Student: The target is FlbT, a flagellar biosynthesis repressor from Hyphomicrobiales, and the binder is a 70-residue minibinder.

Target sequence: MTLKVELKPGERIVIGRSVVTNGTSRTSLLIDGQDPVLRERDILRESEADTPAKRIAYAVQMMYLAGTADTVLPIYTELTRGALKAAPSMAPLVETMTNCVLTGQLYKAYREARKLIAHEASIFEHAERGAGLRADGADDGESA

Starting binder: HVPPHVRRAYKERKLDLKIAKIQLQIKRYKLKEAGSPAAKKELVEVKKQLAEVIKQLAELIAAFRALEAQ

Predicted starting complex, target first:
Amino acid sequence: MTLKVELKPGERIVIGRSVVTNGTSRTSLLIDGQDPVLRERDILRESEADTPAKRIAYAVQMMYLAGTADTVLPIYTELTRGALKAAPSMAPLVETMTNCVLTGQLYKAYREARKLIAHEASIFEHAERGAGLRADGADDGESA
Amino acid sequence: HVPPHVRRAYKERKLDLKIAKIQLQIKRYKLKEAGSPAAKKELVEVKKQLAEVIKQLAELIAAFRALEAQ
Repeated sequence: MTLKVELKPGERIVIGRSVVTNGTSRTSLLIDGQDPVLRERDILRESEADTPAKRIAYAVQMMYLAGTADTVLPIYTELTRGALKAAPSMAPLVETMTNCVLTGQLYKAYREARKLIAHEASIFEHAERGAGLRADGADDGESA
Repeated sequence: HVPPHVRRAYKERKLDLKIAKIQLQIKRYKLKEAGSPAAKKELVEVKKQLAEVIKQLAELIAAFRALEAQ
């Protein structure tokens, strides 16, 4: 698989187990291989994973960087169970993300996990406004 | 029009079934990866449990929709 990645000056990416830092000029890379590629700004550090959705995303990131879900799957299961009990509206995204994990589509699973972070952020924003807030949990037409 | 306590019970049961479905899907994955004779036997049971959970989820949703239509 060939990836085209444009890097700004000083931008860093992770390729497999290596960190690559761009120099002082915008650079375009063509990357051939099976290794995961993530921009530094997209990498979630463990210390940043301080919410349910971020902890899930960190687990999926570990799967993607490792190329397998197997060793992380027990933690992923516990995290998603807890997140769903705390915020039932996450269910459609968690279902889609889990299907990606279980079919080996780990990059897609990672993208779904980032959507989960965005969804969680919208929940926090709504709660912070504090205006006559109605906790009417979203019931998006799920299928069996 | 659905009373609030019935709607709450429906939402709670629906969530429990969705969590059970996800956990069974993960268990099915792990058993397929193991591939041993014991895992293959357990896989038959997990597939049956998953089908039952999917059926119960569909029935719950349909029953609640029928109640809402009244």

Where is the site?

Tutor: It is a helical surface of the target, running roughly from D70 to L102 and mixing nonpolar and charged side chains. Every structure and effect we discuss is computed, and none is measured. Residues we name from 70 upward belong to the target, and lower numbers to the binder.

Student: The first step changes Y to R at position 10 and Y to I at position 29, both in the binder's first helix. What happens?

Tutor: Y10 only grazes D139, while Y29 hydrogen-bonds to D70 and rests against L73 and L102. The pair is predicted to be deleterious, so the start remains the running best. No reliable binding arrangement emerges. Y29 has more to lose, but the two effects cannot be separated.

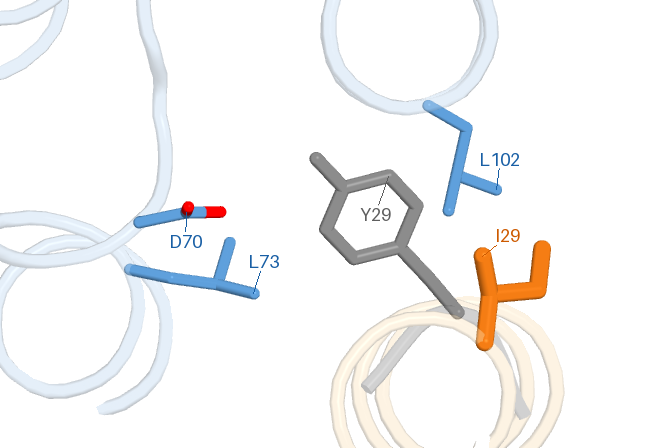
Y to I at position 29 beside D70, L73 and L102, with the old side chain gray, the new one orange and target residues blue. Each close-up shows one of several predicted models, with close polar atoms joined by dashes; the text counts only contacts that most of the models share.

Student: What about I to L at position 61?

Tutor: I61, in the second helix, makes no consistent contact with the target. The swap is predicted to be neutral and is not kept. The variant's placement is uncertain, but a conservative change away from the contacts plausibly matters little.

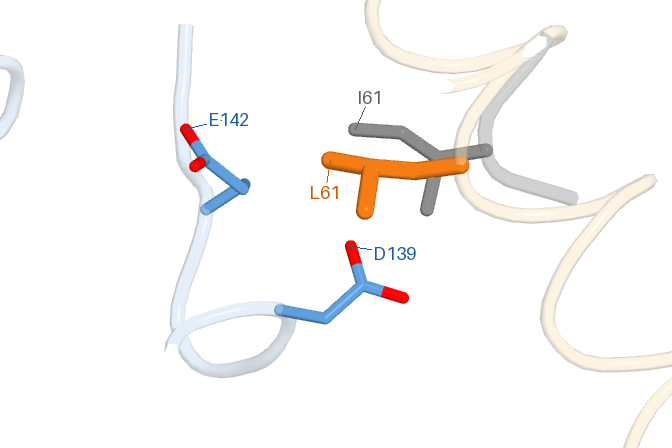
I to L at position 61, shown with target D139 and E142.

Student: And K to V at position 11 with I to L at position 54?

Tutor: K11, in the first helix, brushes D136 and G137, and I54, in the second, just reaches A144. This variant is expected to be a weaker binder than the start. It cannot be placed with confidence, and such faint contacts do not explain the loss.

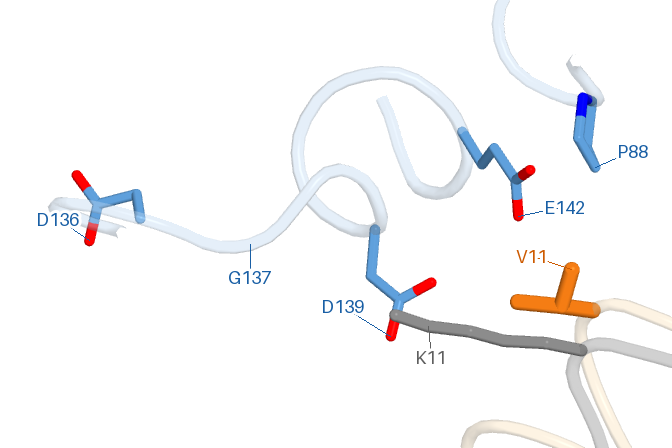
K to V at position 11, shown with target P88, D136, G137, D139 and E142.

Student: Next is K to I at position 18 with I to T at position 22.

Tutor: Both sit in the first helix, K18 lightly touching A91 and E95, and I22 skimming L84, V94, E95 and T98. Together the mutations are predicted to be deleterious, and neither is kept. There is no dependable pose. Polar threonine may suit that largely nonpolar patch poorly, though this step does not isolate it.

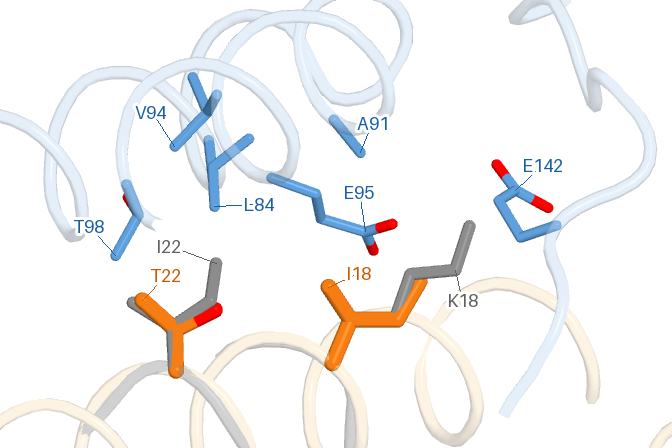
K to I at position 18 and I to T at position 22, overlaid on the earlier pose near target A91, V94, E95 and T98.

Student: What does Q to E at position 23 do?

Tutor: Q23, also in the first helix, makes glancing contact with T77 and R81. The mutation is predicted to be strongly beneficial and gives a new running best. E23 lies against T77 and forms a salt bridge with R81. Glutamate is about the size of glutamine, so the gain probably comes from setting a negative charge beside the positive arginine.

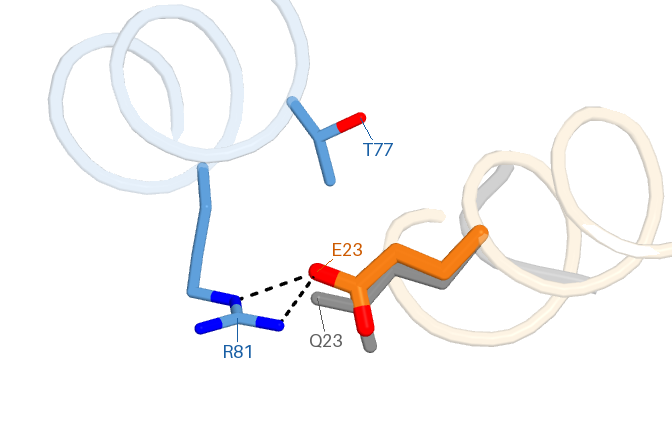
Q to E at position 23, with target T77 and R81.

Student: With E23 in place, how about Y to F at position 29 and K to Q at position 30?

Tutor: Y29 has its hydrogen bond to D70 and its contacts with L73 and L102, and K30 leans on L73. The combination is predicted to be neutral and is set aside. F29 retains both leucine contacts without the hydrogen bond, Q30 only brushes L73 and P74, and the binder's I26 loses T77. This suggests that the ring at position 29 matters more than its hydroxyl.

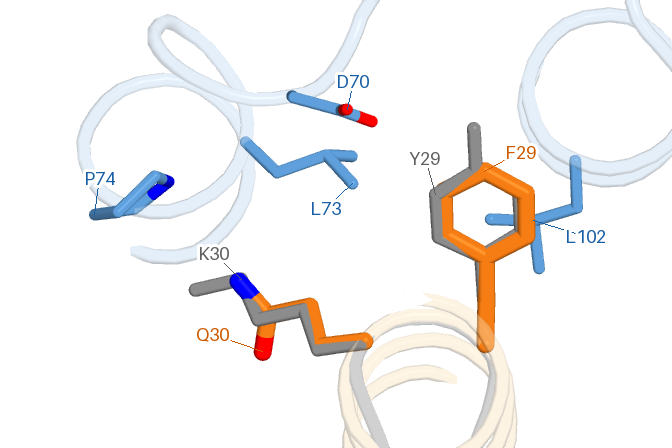
Y to F at position 29 and K to Q at position 30 near target D70, L73, P74 and L102, with the old binder overlaid on the new pose.

Student: Then K to M at position 18 with E to D at position 23?

Tutor: K18 now rests on E95, and E23 engages T77 and R81. A much weaker binder is expected, and no trustworthy pose is found. Methionine removes a positive charge near E95 and aspartate shortens the acid, but the blame cannot be assigned to either.

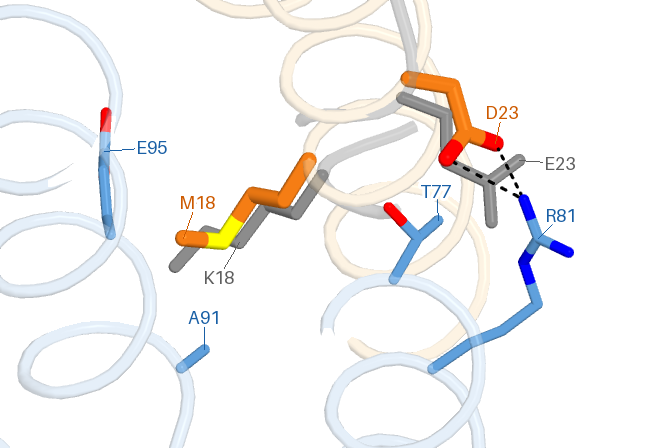
K to M at position 18 and E to D at position 23, with target T77, R81, A91 and E95.

Student: What about K to M at position 30?

Tutor: K30 lies against L73. This mutation is predicted to be beneficial, and M30 joins E23 in the running best. Methionine contacts both L73 and P74. That surface is nonpolar, so it likely prefers a hydrophobic side chain to one ending in a charge.

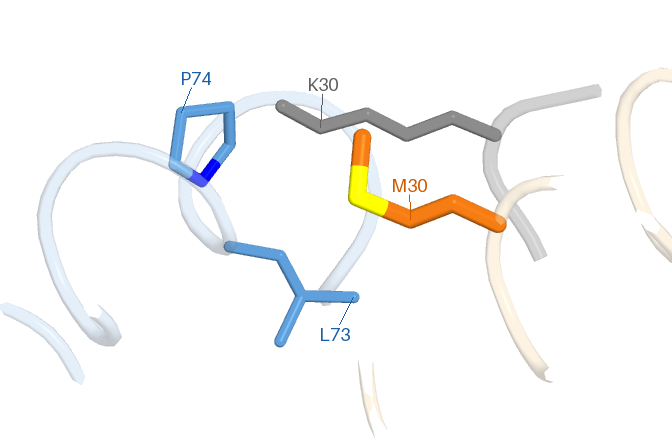
K to M at position 30, with target L73 and P74.

Student: And Y to I at position 29 on its own?

Tutor: Y29 sits against D70, L73 and L102, still hydrogen-bonded to D70. Replacing it is predicted to be strongly deleterious, leaving no credible pose. Isoleucine is hydrophobic too, but it probably lacks the reach and flat face that tyrosine and phenylalanine offer the leucines.

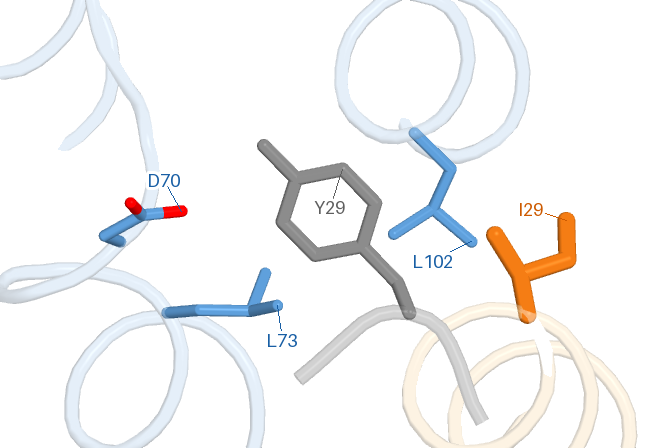
Y to I at position 29, with target D70, L73 and L102.

Student: How does L to W at position 15 fare with K to I at position 18?

Tutor: L15, in the first helix, contacts L84 and P88, while K18 touches E95 and forms a salt bridge with E142. The variant is expected to be a stronger binder, and both mutations enter the running best. The pose shifts, with W15 covering P88, S89, A91 and P92, and I18 meeting A91 and E95. Elsewhere in the binder, I19 trades K85 for P88 and A91, K21 gains E95, E23 loses T77, and I26 loses Y76. Better nonpolar coverage around A91 may be the reason, but the credit belongs to the pair.

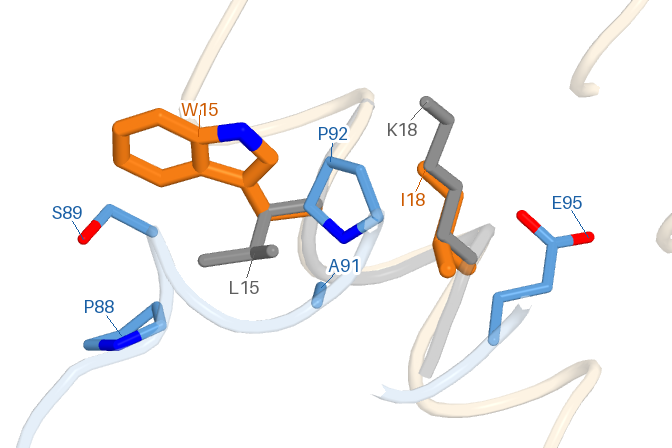
L to W at position 15 and K to I at position 18 near target P88, S89, A91, P92 and E95, with the old binder overlaid on the new pose.

Student: What follows from K to R at position 21 with Y to D at position 29?

Tutor: K21 forms a salt bridge with E95, and Y29 spans D70, L73 and L102. The step is predicted to be highly deleterious, with no reliable placement. Arginine preserves the charge, whereas aspartate removes the ring and puts an acid near D70. That makes position 29 the likelier cause, though it is not isolated here.

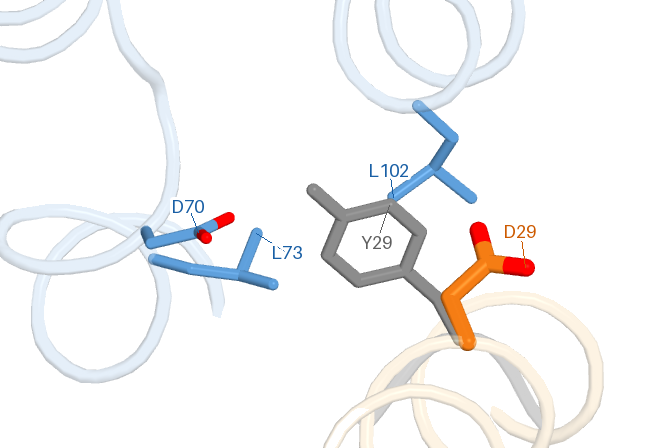
Y to D at position 29, overlaid on the earlier pose with target D70, L73 and L102.

Student: And I to M at position 19 with K to L at position 21?

Tutor: I19 nestles among L84, P88 and A91, and K21 pairs with E95. This design is expected to be a far weaker binder, and its pose is unresolved. Leucine cannot form the salt bridge, and flexible methionine may fit less snugly than isoleucine. Either could contribute.

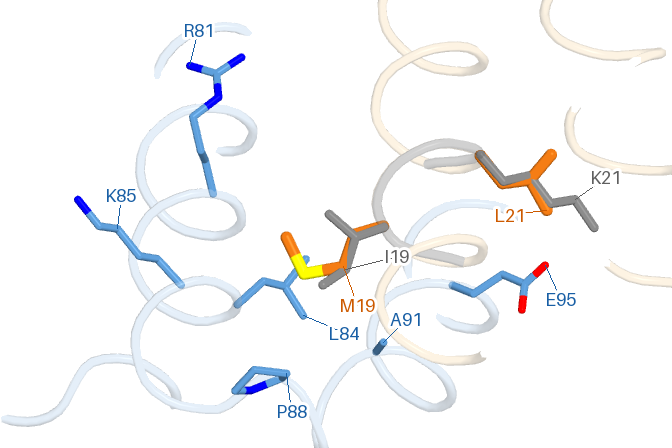
I to M at position 19 and K to L at position 21, overlaid on the earlier pose near target L84, P88, A91 and E95.

Student: What about E to Q at position 23?

Tutor: E23 holds its salt bridge with R81. Going back to glutamine is predicted to be strongly deleterious. Q23 scarcely reaches R81, which supports the inference that charge is what counts here.

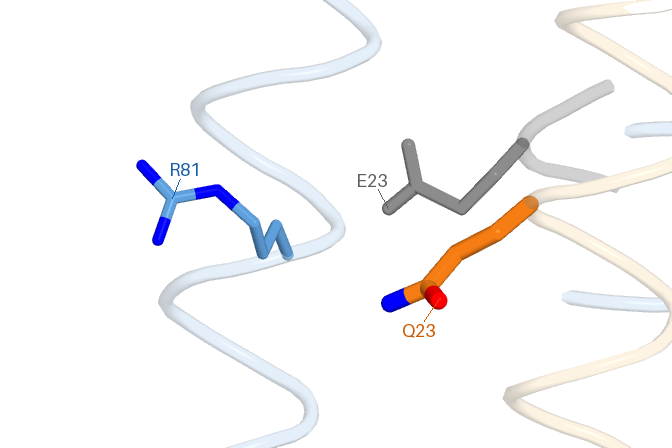
E to Q at position 23, with target R81.

Student: Suppose it is E to D at position 23, with Q to L at position 25.

Tutor: E23 pairs with R81, while Q25, on the same helix, grazes N99 and L102. The result is predicted to be neutral, so the running best stands. D23 keeps the salt bridge, L25 grazes the same residues, and M30 loses P74. A shorter acid apparently can serve in this setting, which cautions against blaming aspartate alone for its earlier result alongside M18.

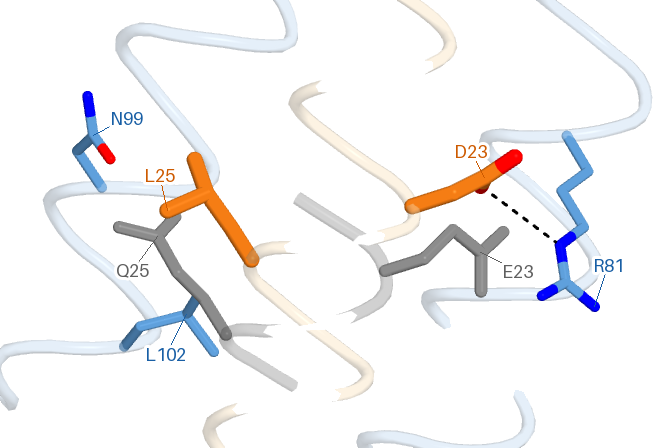
E to D at position 23 and Q to L at position 25, with target R81, N99 and L102.

Student: How about W to V at position 15?

Tutor: W15 covers P88, S89, A91 and P92. Valine is predicted to be neutral and is not carried forward. V15 contacts L84 and P88, the binder's D16 gains a salt bridge with K85, I19 moves from P88 and A91 to R81 and K85, and K21 no longer rests on E95. These rearrangements may compensate for the missing ring, so tryptophan seems dispensable.

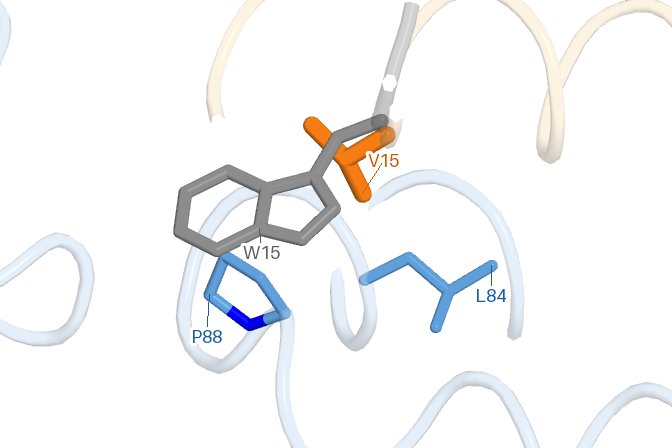
W to V at position 15 near target L84 and P88, with the old binder overlaid on the new pose.

Student: And I to A at position 22?

Tutor: I22 presses against V94, E95 and T98. The alanine variant is expected to be a much weaker binder. It has no convincing pose, probably because a methyl group cannot fill the space that isoleucine occupies in the middle of the interface.

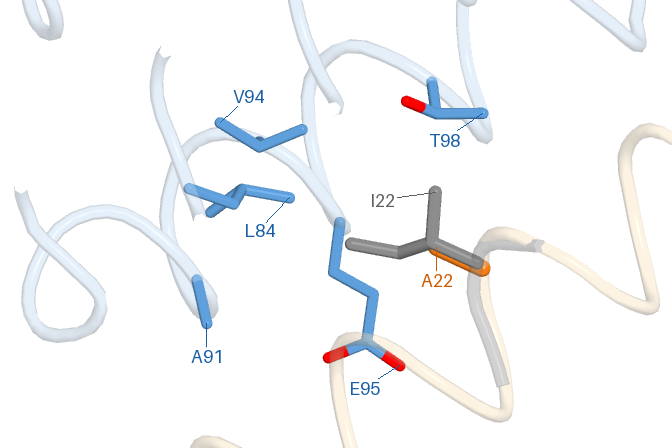
I to A at position 22, overlaid on the earlier pose near target V94, E95 and T98.

Student: What does Q to V at position 25 do?

Tutor: Q25 has only faint contact with N99 and L102. The mutation is predicted to be highly deleterious. V25 settles against L102 while M30 loses P74, but that loss also accompanies the neutral L25 variant, so contacts do not explain the drop. One possibility is that beta-branched valine suits this helix less well than glutamine or leucine.

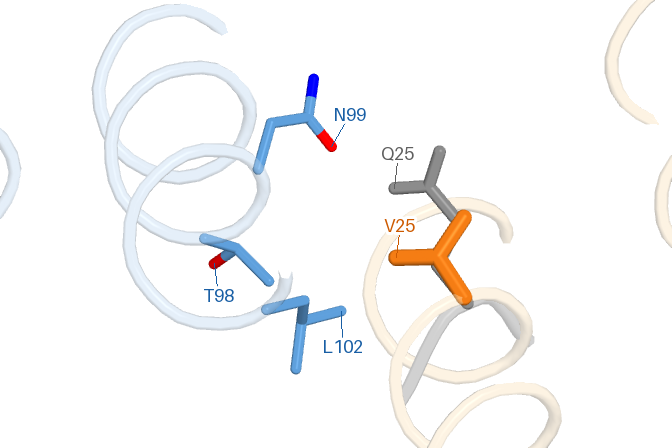
Q to V at position 25, with target T98, N99 and L102.

Student: What about E to N at position 23 with I to L at position 26?

Tutor: E23 bridges to R81, and I26 lies against L73 and T98. A far weaker binder is expected. N23 hardly touches R81, and although L26 contacts L73, Y76, T77 and T98, K21 loses its packing against E95 and M30 loses L73. The missing charge is a likely cause, as with Q23, while leucine's own effect is unknown.

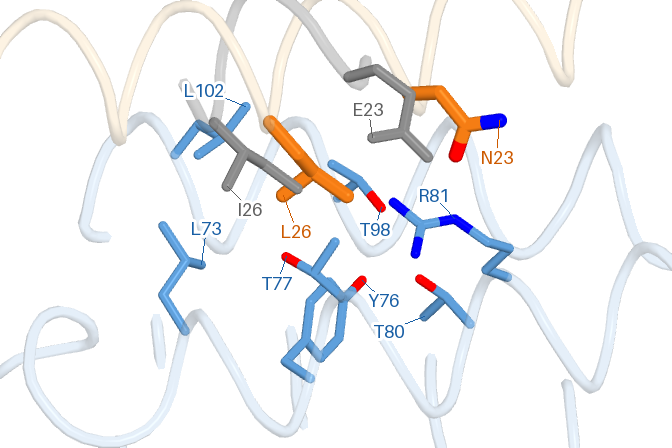
E to N at position 23 and I to L at position 26, with target L73, Y76, T77, R81 and T98.

Student: And M to I at position 30?

Tutor: M30 rests on L73 and P74. The change is predicted to be neutral, and methionine stays. I30 only skims L73, and I26 loses its contact with that leucine. Perhaps being nonpolar matters more here than the exact fit.

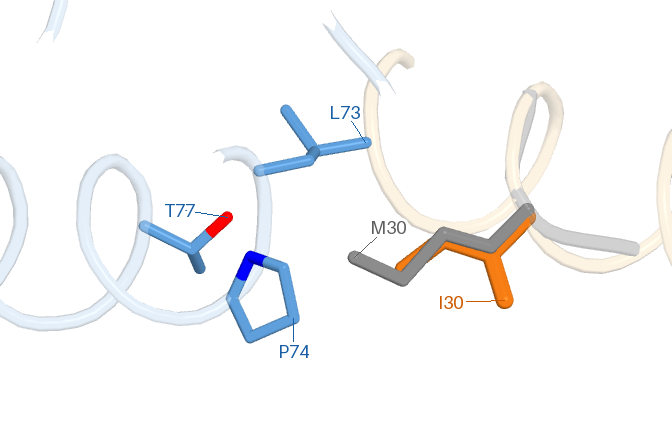
M to I at position 30, with target L73, P74 and T77.

Student: Which design is best overall?

Tutor: It is the one carrying L to W at position 15, K to I at position 18, Q to E at position 23 and K to M at position 30. It is expected to be a much stronger binder than the start, and its interface is predicted with confidence.

Its sequence is: HVPPHVRRAYKERKWDLIIAKIELQIKRYMLKEAGSPAAKKELVEVKKQLAEVIKQLAELIAAFRALEAQ

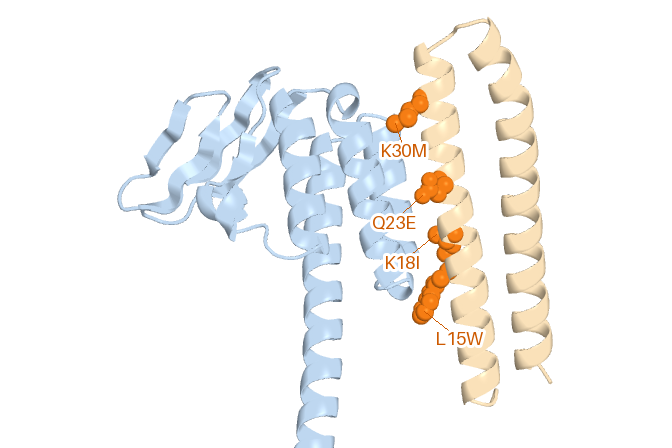
The whole final complex, with the target pale blue, the binder pale orange and side chains that differ from the start as orange spheres.

Student: So what does this target want from a binder?

Tutor: The predictions favor one helix presenting a nonpolar stripe flanked by matching charges. The clearest preferences are an acid at position 23 for the target's R81, a bulky hydrophobic residue at 22 against V94, E95 and T98, and an aromatic ring at 29 across L73 and L102. A nonpolar residue at 30, near L73 and P74, is also favored.

Hydrophobic residues at 15, 18 and 19 cover the region from L84 to E95, with some freedom of size at 15. I26 continues the stripe and K21 pairs with E95, although positions 18, 19, 21 and 26 are never varied alone.

The predictions argue against a neutral amide at 23, a small side chain at 22, losing the ring at 29, and valine at 25.